# Reading the interface between a minibinder and a coral UPAR/Ly6 protein

The starting design is a helical minibinder of 67 residues. It rests its first and third helices against a UPAR/Ly6 domain-containing protein from the coral Pocillopora.

Target sequence, possibly one domain of the protein: MITKYRILIKLFQFKHINSFSFARLQVLCLLYGVLINLPPALTLQCYACLEYPGSQDSCAGASVVQCPSFFDSCMTMVASAEYYGMQYTTTAKNCSSSIYGCDESVMCGYVQTSVSGSGGSLKSCSLSCCSGDLCN

Starting binder sequence: MIEELKEVLEQMLEEFKEKVVPKRPELKEEYEILKKEYEEIKDKDEEALKELFFFMMGLWYEYLMNN

Binder helix 3 makes the broadest contact. At one end, its Lys50, Phe53 and Phe54 gather around the target's loop residue Tyr100, with Phe54 also reaching a target helix. Further along, the binder's Met57, Trp60, Tyr61 and Leu64 surround Phe71 in another target loop, and its Met65 lies on a target strand. Binder helix 1 meets the same two loops, at Phe70 and Phe71 and at Ile99 and Tyr100.

Nothing was measured in a laboratory: the structures are computed, and every effect is judged from the predicted interface. Each trial makes substitutions in the best binder so far, the incumbent, and is compared with it.

## The middle of helix 3 and the amino terminus

What happens when helix 3 receives G58K and Y61S?

The variant scores above the starting design and becomes the incumbent. Binder Tyr61 lies against the target's Phe71, Met75 and Asn94 and hydrogen-bonds to its Ser96. Serine keeps only the Asn94 contact, including a backbone hydrogen bond, and the binder shifts. Position 58 has no lasting contact as glycine or lysine. Losing the bulky ring may let the helix settle differently, or replacing glycine may steady it, but the effects cannot be separated.

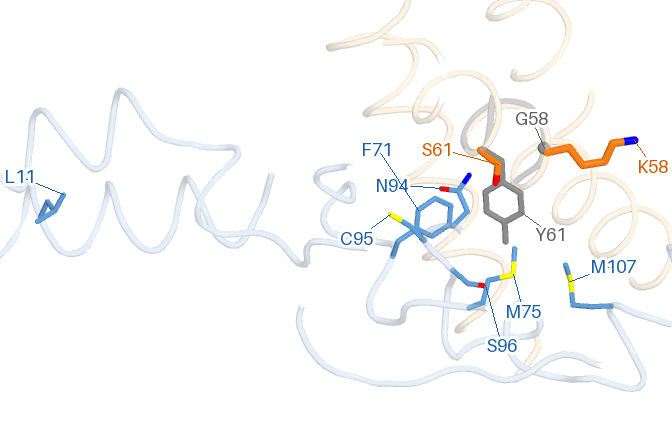
Y61S and G58K are shown with target Phe71, Met75, Asn94 and Ser96, with old side chains gray, new ones orange and target residues blue. These views use one predicted model apiece and draw its polar contacts as dashes; the text goes by what most predictions agree on, which may be fewer bonds.

How do M1Q and E4Q fare at the start of the chain?

They are predicted to be tolerated, with no real gain, so the incumbent stays. The glutamines take over the old contacts, position 1 with target Tyr100 and position 4 with target Ile99. The binder shifts, and its Leu64 leaves target Val65. Neither methionine's sulfur nor glutamate's charge appears essential here.

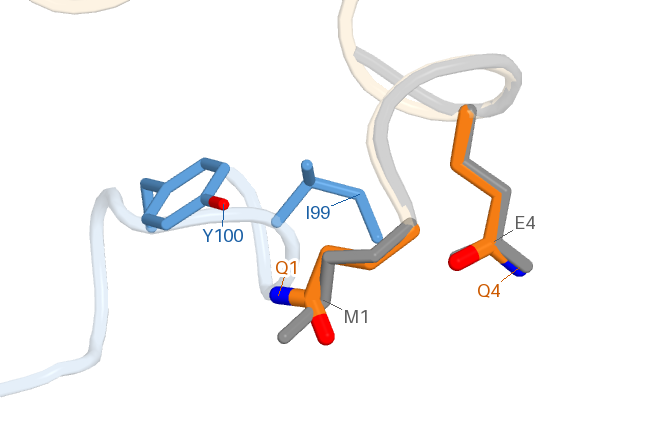
M1Q and E4Q appear beside target Ile99 and Tyr100, with the old binder overlaid on the new pose.

## Around the target's Phe70 and Phe71

What is the effect of combining E15S, E18K, K50N and L64N?

The combination scores far below the incumbent. Before the change, binder Glu15 touches target Phe70, Lys50 touches target Tyr100, and Leu64 nestles among the target's Val65, Pro68, Phe71 and Cys95. Binder Glu18 has no regular partner. The variant cannot be placed reliably, so its contacts are unknown, but polar asparagine plausibly suits leucine's nonpolar niche poorly.

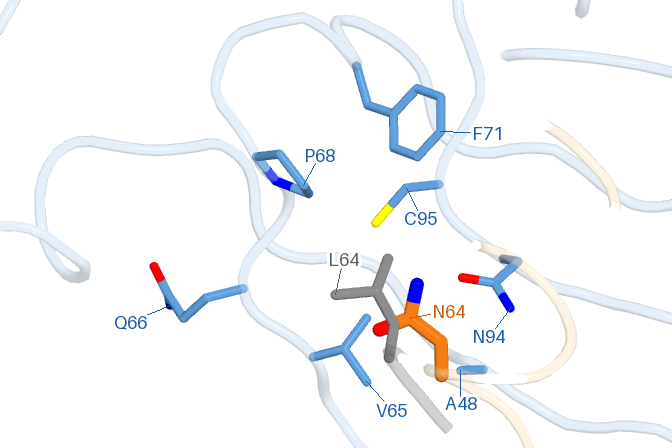
L64N is overlaid on the earlier pose among target Val65, Pro68, Phe71 and Cys95.

Where do E15Q, K50F, M57L and S61F leave the design?

They are predicted to diminish binding sharply and are dropped. In the incumbent, positions 15 and 50 meet target Phe70 and Tyr100, Met57 meets target Phe71 and Ser96, and Ser61 meets target Asn94. No dependable arrangement emerges afterward. Branched leucine and a rigid ring might crowd the centre, although the starting design accommodates tyrosine at 61, so ring size alone is a weak explanation.

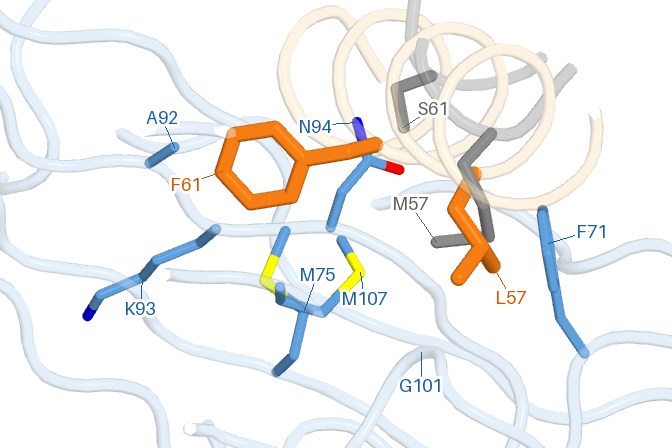
M57L and S61F are superimposed on the earlier pose near target Phe71, Met75 and Asn94.

How does a binder carrying E15L, M57Y, W60M and L64S compare?

It scores far below the incumbent. All the replaced residues touch the target loop bearing Phe70 and Phe71, and binder Trp60 spans both rings as well as target Pro68. The new contacts are uncertain. Shrinking tryptophan and leucine probably strips nonpolar cover from this loop, though the other substitutions may contribute.

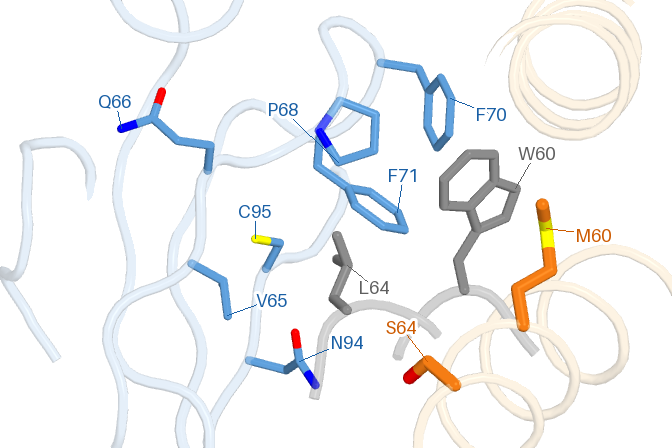
L64S and W60M are mapped onto the earlier pose with target Val65, Pro68, Phe70 and Phe71.

What follows from pairing E15L with M65F?

The pair is predicted to be severely damaging and is discarded. Binder Glu15 originally leans on target Phe70, while Met65 follows the target strand at Ala48, Cys49 and Leu50. The variant has no trustworthy placement. A stiff ring may fit that strand less easily than flexible methionine, or the loss of glutamate may matter.

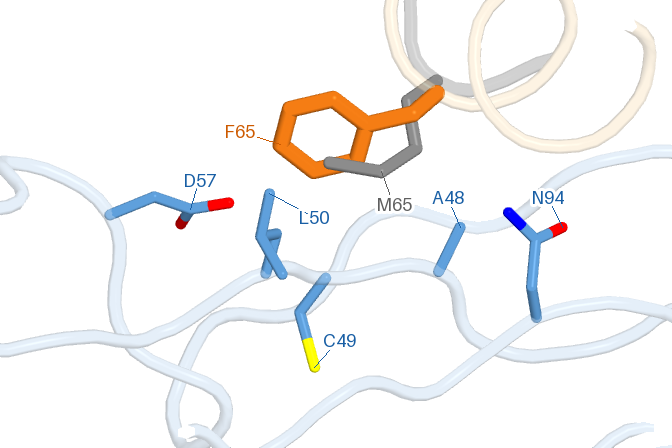
M65F is drawn with target Ala48, Cys49, Leu50 and Asp57.

How does the design respond to M12I and W60F?

It falls far below the incumbent. Binder Met12 and Trp60 approach target Phe70 and Phe71 from different helices, and where their replacements sit is unresolved. Both substitutions preserve hydrophobicity, which suggests that reach and shape also matter at one or both positions.

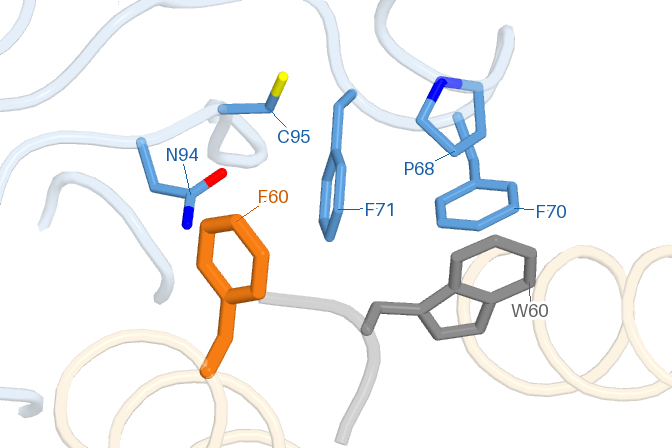
W60F is laid over the earlier pose beside target Pro68, Phe70 and Phe71.

## The target's Tyr100 loop and its neighbours

What do V8I in helix 1 and F53Y in helix 3 do together?

They are predicted to boost binding, and both join the incumbent. Binder Val8 only grazes target Ser97 and Ile99, whereas the longer isoleucine rests on target Phe70 and Ile99. Binder Tyr53 keeps phenylalanine's contact with target Tyr100 and adds packing against target Ile99, plus a hydrogen bond to its backbone.

As the binder shifts, its Phe54 picks up target Tyr100 and Val106, while its Glu4 and Ser61 lose their packing on target Ile99 and Asn94, respectively. The added reach and the new hydroxyl are both plausible contributors.

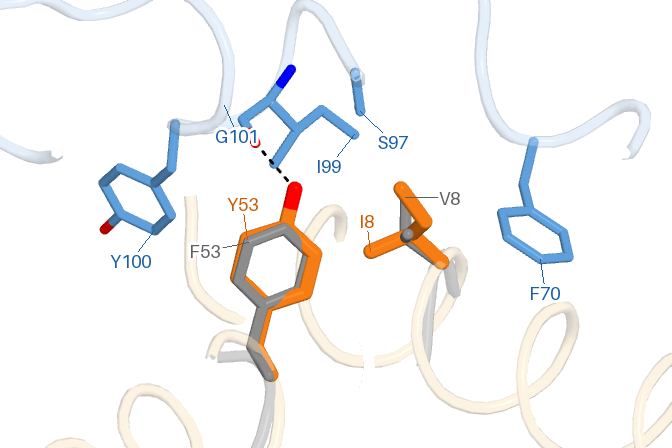
F53Y and V8I are shown with target Phe70, Ser97, Ile99 and Tyr100, with the old binder fitted onto the new pose.

What comes of F54L with M65P?

The variant scores far below the incumbent. Binder Phe54 bridges the target's Tyr100 and its helix residues Val106, Met107 and Tyr110, and binder Met65 covers the strand around target Cys49. No reliable contacts are available for the replacements. Proline lacks the backbone hydrogen that a helix uses and may distort the end of helix 3, but leucine's share is unknown.

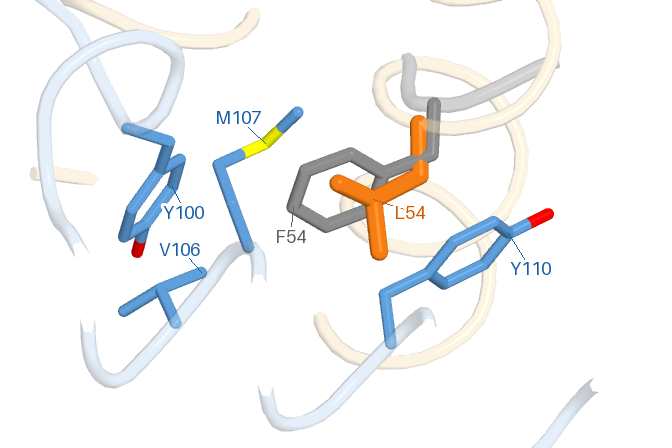
F54L is overlaid on the earlier pose with target Tyr100, Val106, Met107 and Tyr110.

How do L5K, Q11L, Y53F and M65Y affect the design?

They are predicted to be strongly damaging and are not kept. In the incumbent, Leu5 touches target Tyr100 and Gln11 touches target Phe70. The variant's position is unclear, but it puts a charge at a nonpolar contact, removes the hydroxyl that can bond to target Ile99, and again brings a ring to position 65. Any of these could be costly.

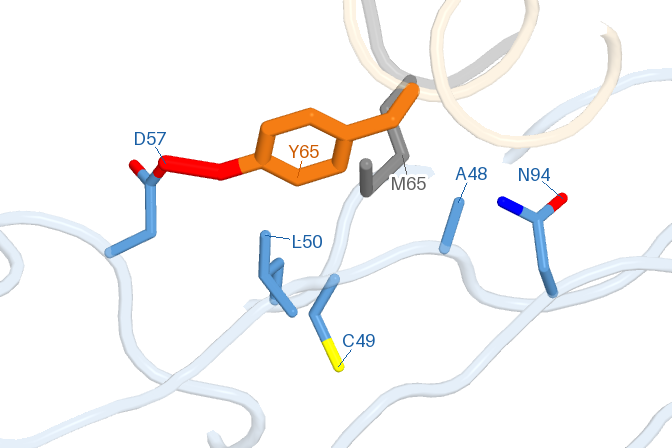
M65Y appears alongside target Ala48, Cys49, Leu50 and Asp57.

What is the result of L5I, Q11R, K50R and M57K?

Predicted binding diminishes greatly, and the incumbent stands. Binder positions 5 and 50 originally meet target Tyr100, position 11 meets target Phe70, and Met57 lies on target Phe71. Without a credible new complex, one possible explanation is the cost of burying lysine's charge in the middle of the interface.

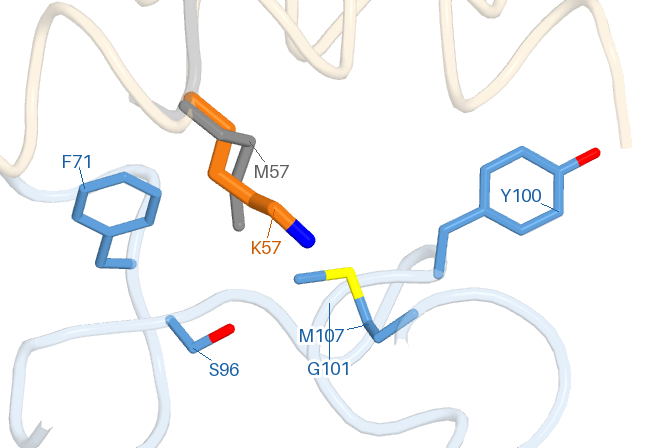
M57K is superimposed on the earlier pose near target Phe71, Ser96, Gly101 and Met107.

Where does the pairing of Q11N and F54K rank?

It scores far below the incumbent. Asparagine shortens the side chain that meets target Phe70, and lysine replaces the ring lying among target Tyr100, Val106, Met107 and Tyr110. Neither can be located with confidence, but that largely hydrophobic patch seems a poor home for a charge.

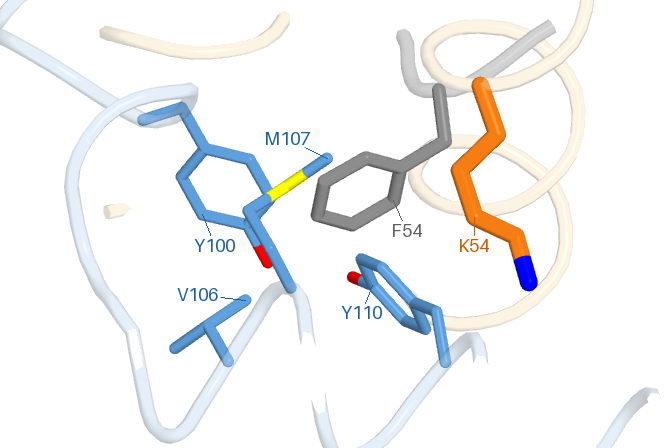
F54K is shown with target Tyr100, Val106, Met107 and Tyr110.

## Along helix 3, between the target's strands and helix

What happens with S61M and M65Q?

The pair is predicted to be advantageous and is carried forward. Binder Met61 retains the backbone hydrogen bond to target Asn94 and adds packing on the target's Met75, Asn94 and Ser96. Binder Gln65 covers less of the strand than methionine, but stays on target Cys49 and hydrogen-bonds to target Asp57. The binder shifts, bringing its Met57 against target Gly101. Flexible filling at 61, the polar bond at 65, or both may explain the gain.

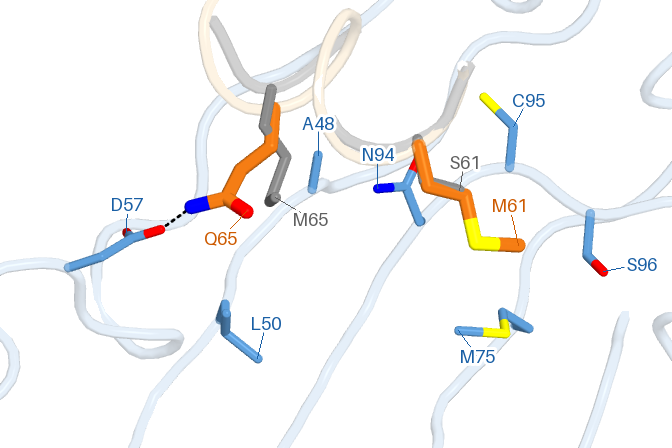
M65Q and S61M are drawn with target Asp57, Met75, Asn94 and Ser96.

How does the set F54I, F55Y, Y63V and N67A perform?

It scores above the incumbent and replaces it. Of phenylalanine's partners, binder Ile54 keeps only target Tyr110. Positions 55, 63 and 67 have no persistent target contact before or after. The binder moves, and its Ile8 loses target Ile99. The contacts do not explain this improvement, and no single substitution can be credited.

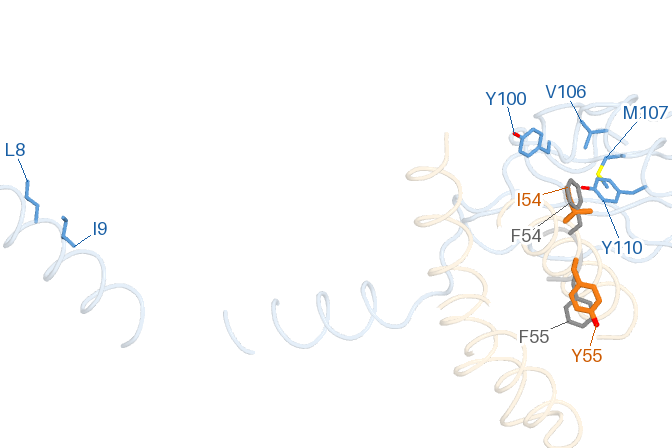
F54I and F55Y appear with target Tyr100, Val106, Met107 and Tyr110.

What effect do K50N and L64I have?

They are predicted to diminish binding, so the incumbent remains. Binder Asn50 stays against target Tyr100 and gains a hydrogen bond to it. Binder Ile64 keeps the target's Pro68, Phe71 and Cys95 and adds its Val65. These contacts do not account for the decline, though both new residues generally favor helices less than those they replace.

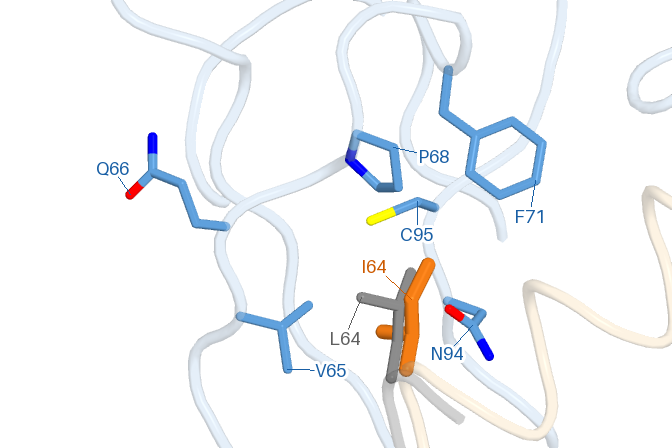
L64I is shown among target Val65, Pro68, Phe71 and Cys95.

How do E51N, I54K, M61I and L64F fare as a group?

They are predicted to be highly damaging and are set aside. In the incumbent, Glu51 brushes target Tyr110, Ile54 rests on it, Met61 reaches target Met75, and Leu64 sits by target Pro68 and Phe71. The variant finds no convincing placement. Charge at 54, branching at 61 and bulk at 64 are all possible causes.

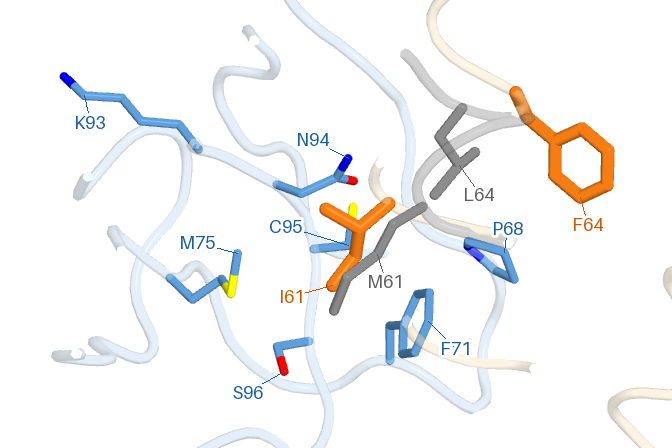
L64F and M61I are mapped onto the earlier pose with target Pro68, Phe71, Met75 and Asn94.

What changes with K58I and Q65L?

The variant scores about level with the incumbent and is not adopted. Binder Leu65 gives up the hydrogen bond to target Asp57 and lies along target Ala48, Cys49 and Leu50. Binder Ile58 skims target Ile7, whereas lysine has no stable partner. A shift separates binder Ile8 from target Phe70 and binder Met12 from target Phe71. Nonpolar packing at 65 may offset the lost bond.

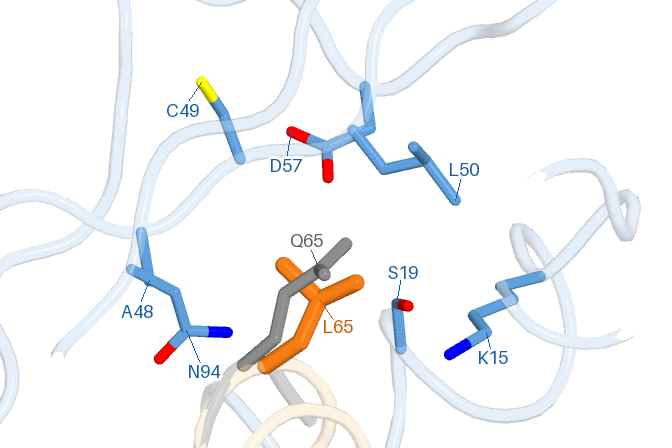
Q65L is drawn with target Ala48, Cys49, Leu50 and Asp57, with the old binder overlaid on the new pose.

How does the design take Y53M and M57T?

The substitutions are predicted to be tolerated, but do not displace the incumbent. Binder Met53 still lies on target Ile99 and Tyr100, without tyrosine's hydrogen bonds to target Ser97 and the Ile99 backbone. Binder Thr57 keeps target Phe71 but loses target Gly101 and Met107. Binder Ile54 gains target Tyr100 and Val106, and binder Ile8 trades target Phe70 for Ile99. This repacking may compensate for the losses.

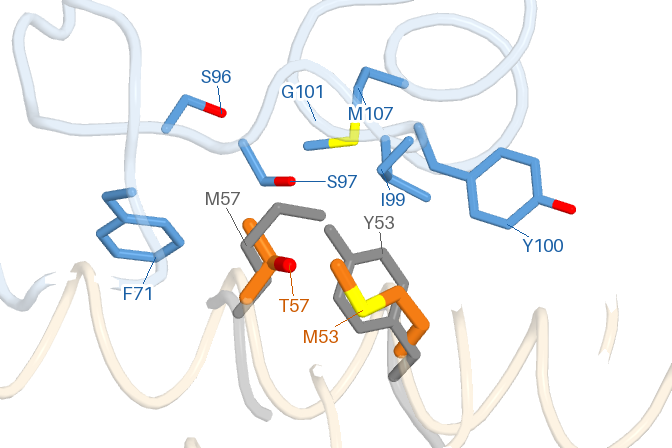
Y53M and M57T appear with target Phe71, Ser97, Ile99 and Tyr100.

## The whole interface

The best design carries V8I, F53Y, F54I, F55Y, G58K, Y61M, Y63V, M65Q and N67A. It scores far above the starting design, and its interface is predicted with confidence.

Final binder sequence: MIEELKEILEQMLEEFKEKVVPKRPELKEEYEILKKEYEEIKDKDEEALKELYIYMMKLWMEVLQNA

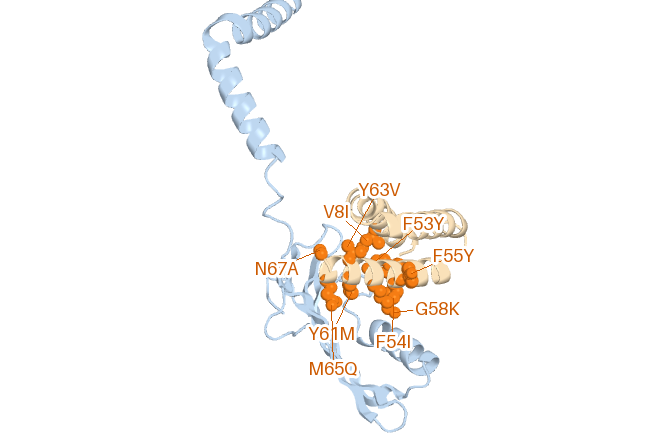
The final complex shows the target in pale blue and the binder in pale orange, with side chains that differ from the start as orange spheres.

The predictions favor a largely nonpolar cover for the target loop holding Pro68, Phe70 and Phe71. The binder supplies a broad ring at Trp60 and aliphatic side chains at Ile8, Met12, Met57 and Leu64, with Glu15 alongside. Every variant altering position 12, 15, 60 or 64 scores lower, though always with other substitutions present.

Around target Tyr100, the favored binder keeps Leu5 and Lys50 and has a sizeable side chain at 53. Tyrosine's hydrogen bonds there appear optional, since methionine is tolerated together with threonine at 57. Isoleucine or phenylalanine at 54 serves the neighbouring target helix. Against the target strands, the predictions favor flexible methionine at 61, with its backbone hydrogen bond to target Asn94, and glutamine or leucine at 65.

The predictions disfavor combinations with lysine at 5, 54 or 57, a smaller residue at 60, a polar or aromatic residue at 64, or proline or an aromatic ring at 65. They also reward fit over sheer amount of contact, so added packing or an extra hydrogen bond is not by itself a reason to keep a substitution.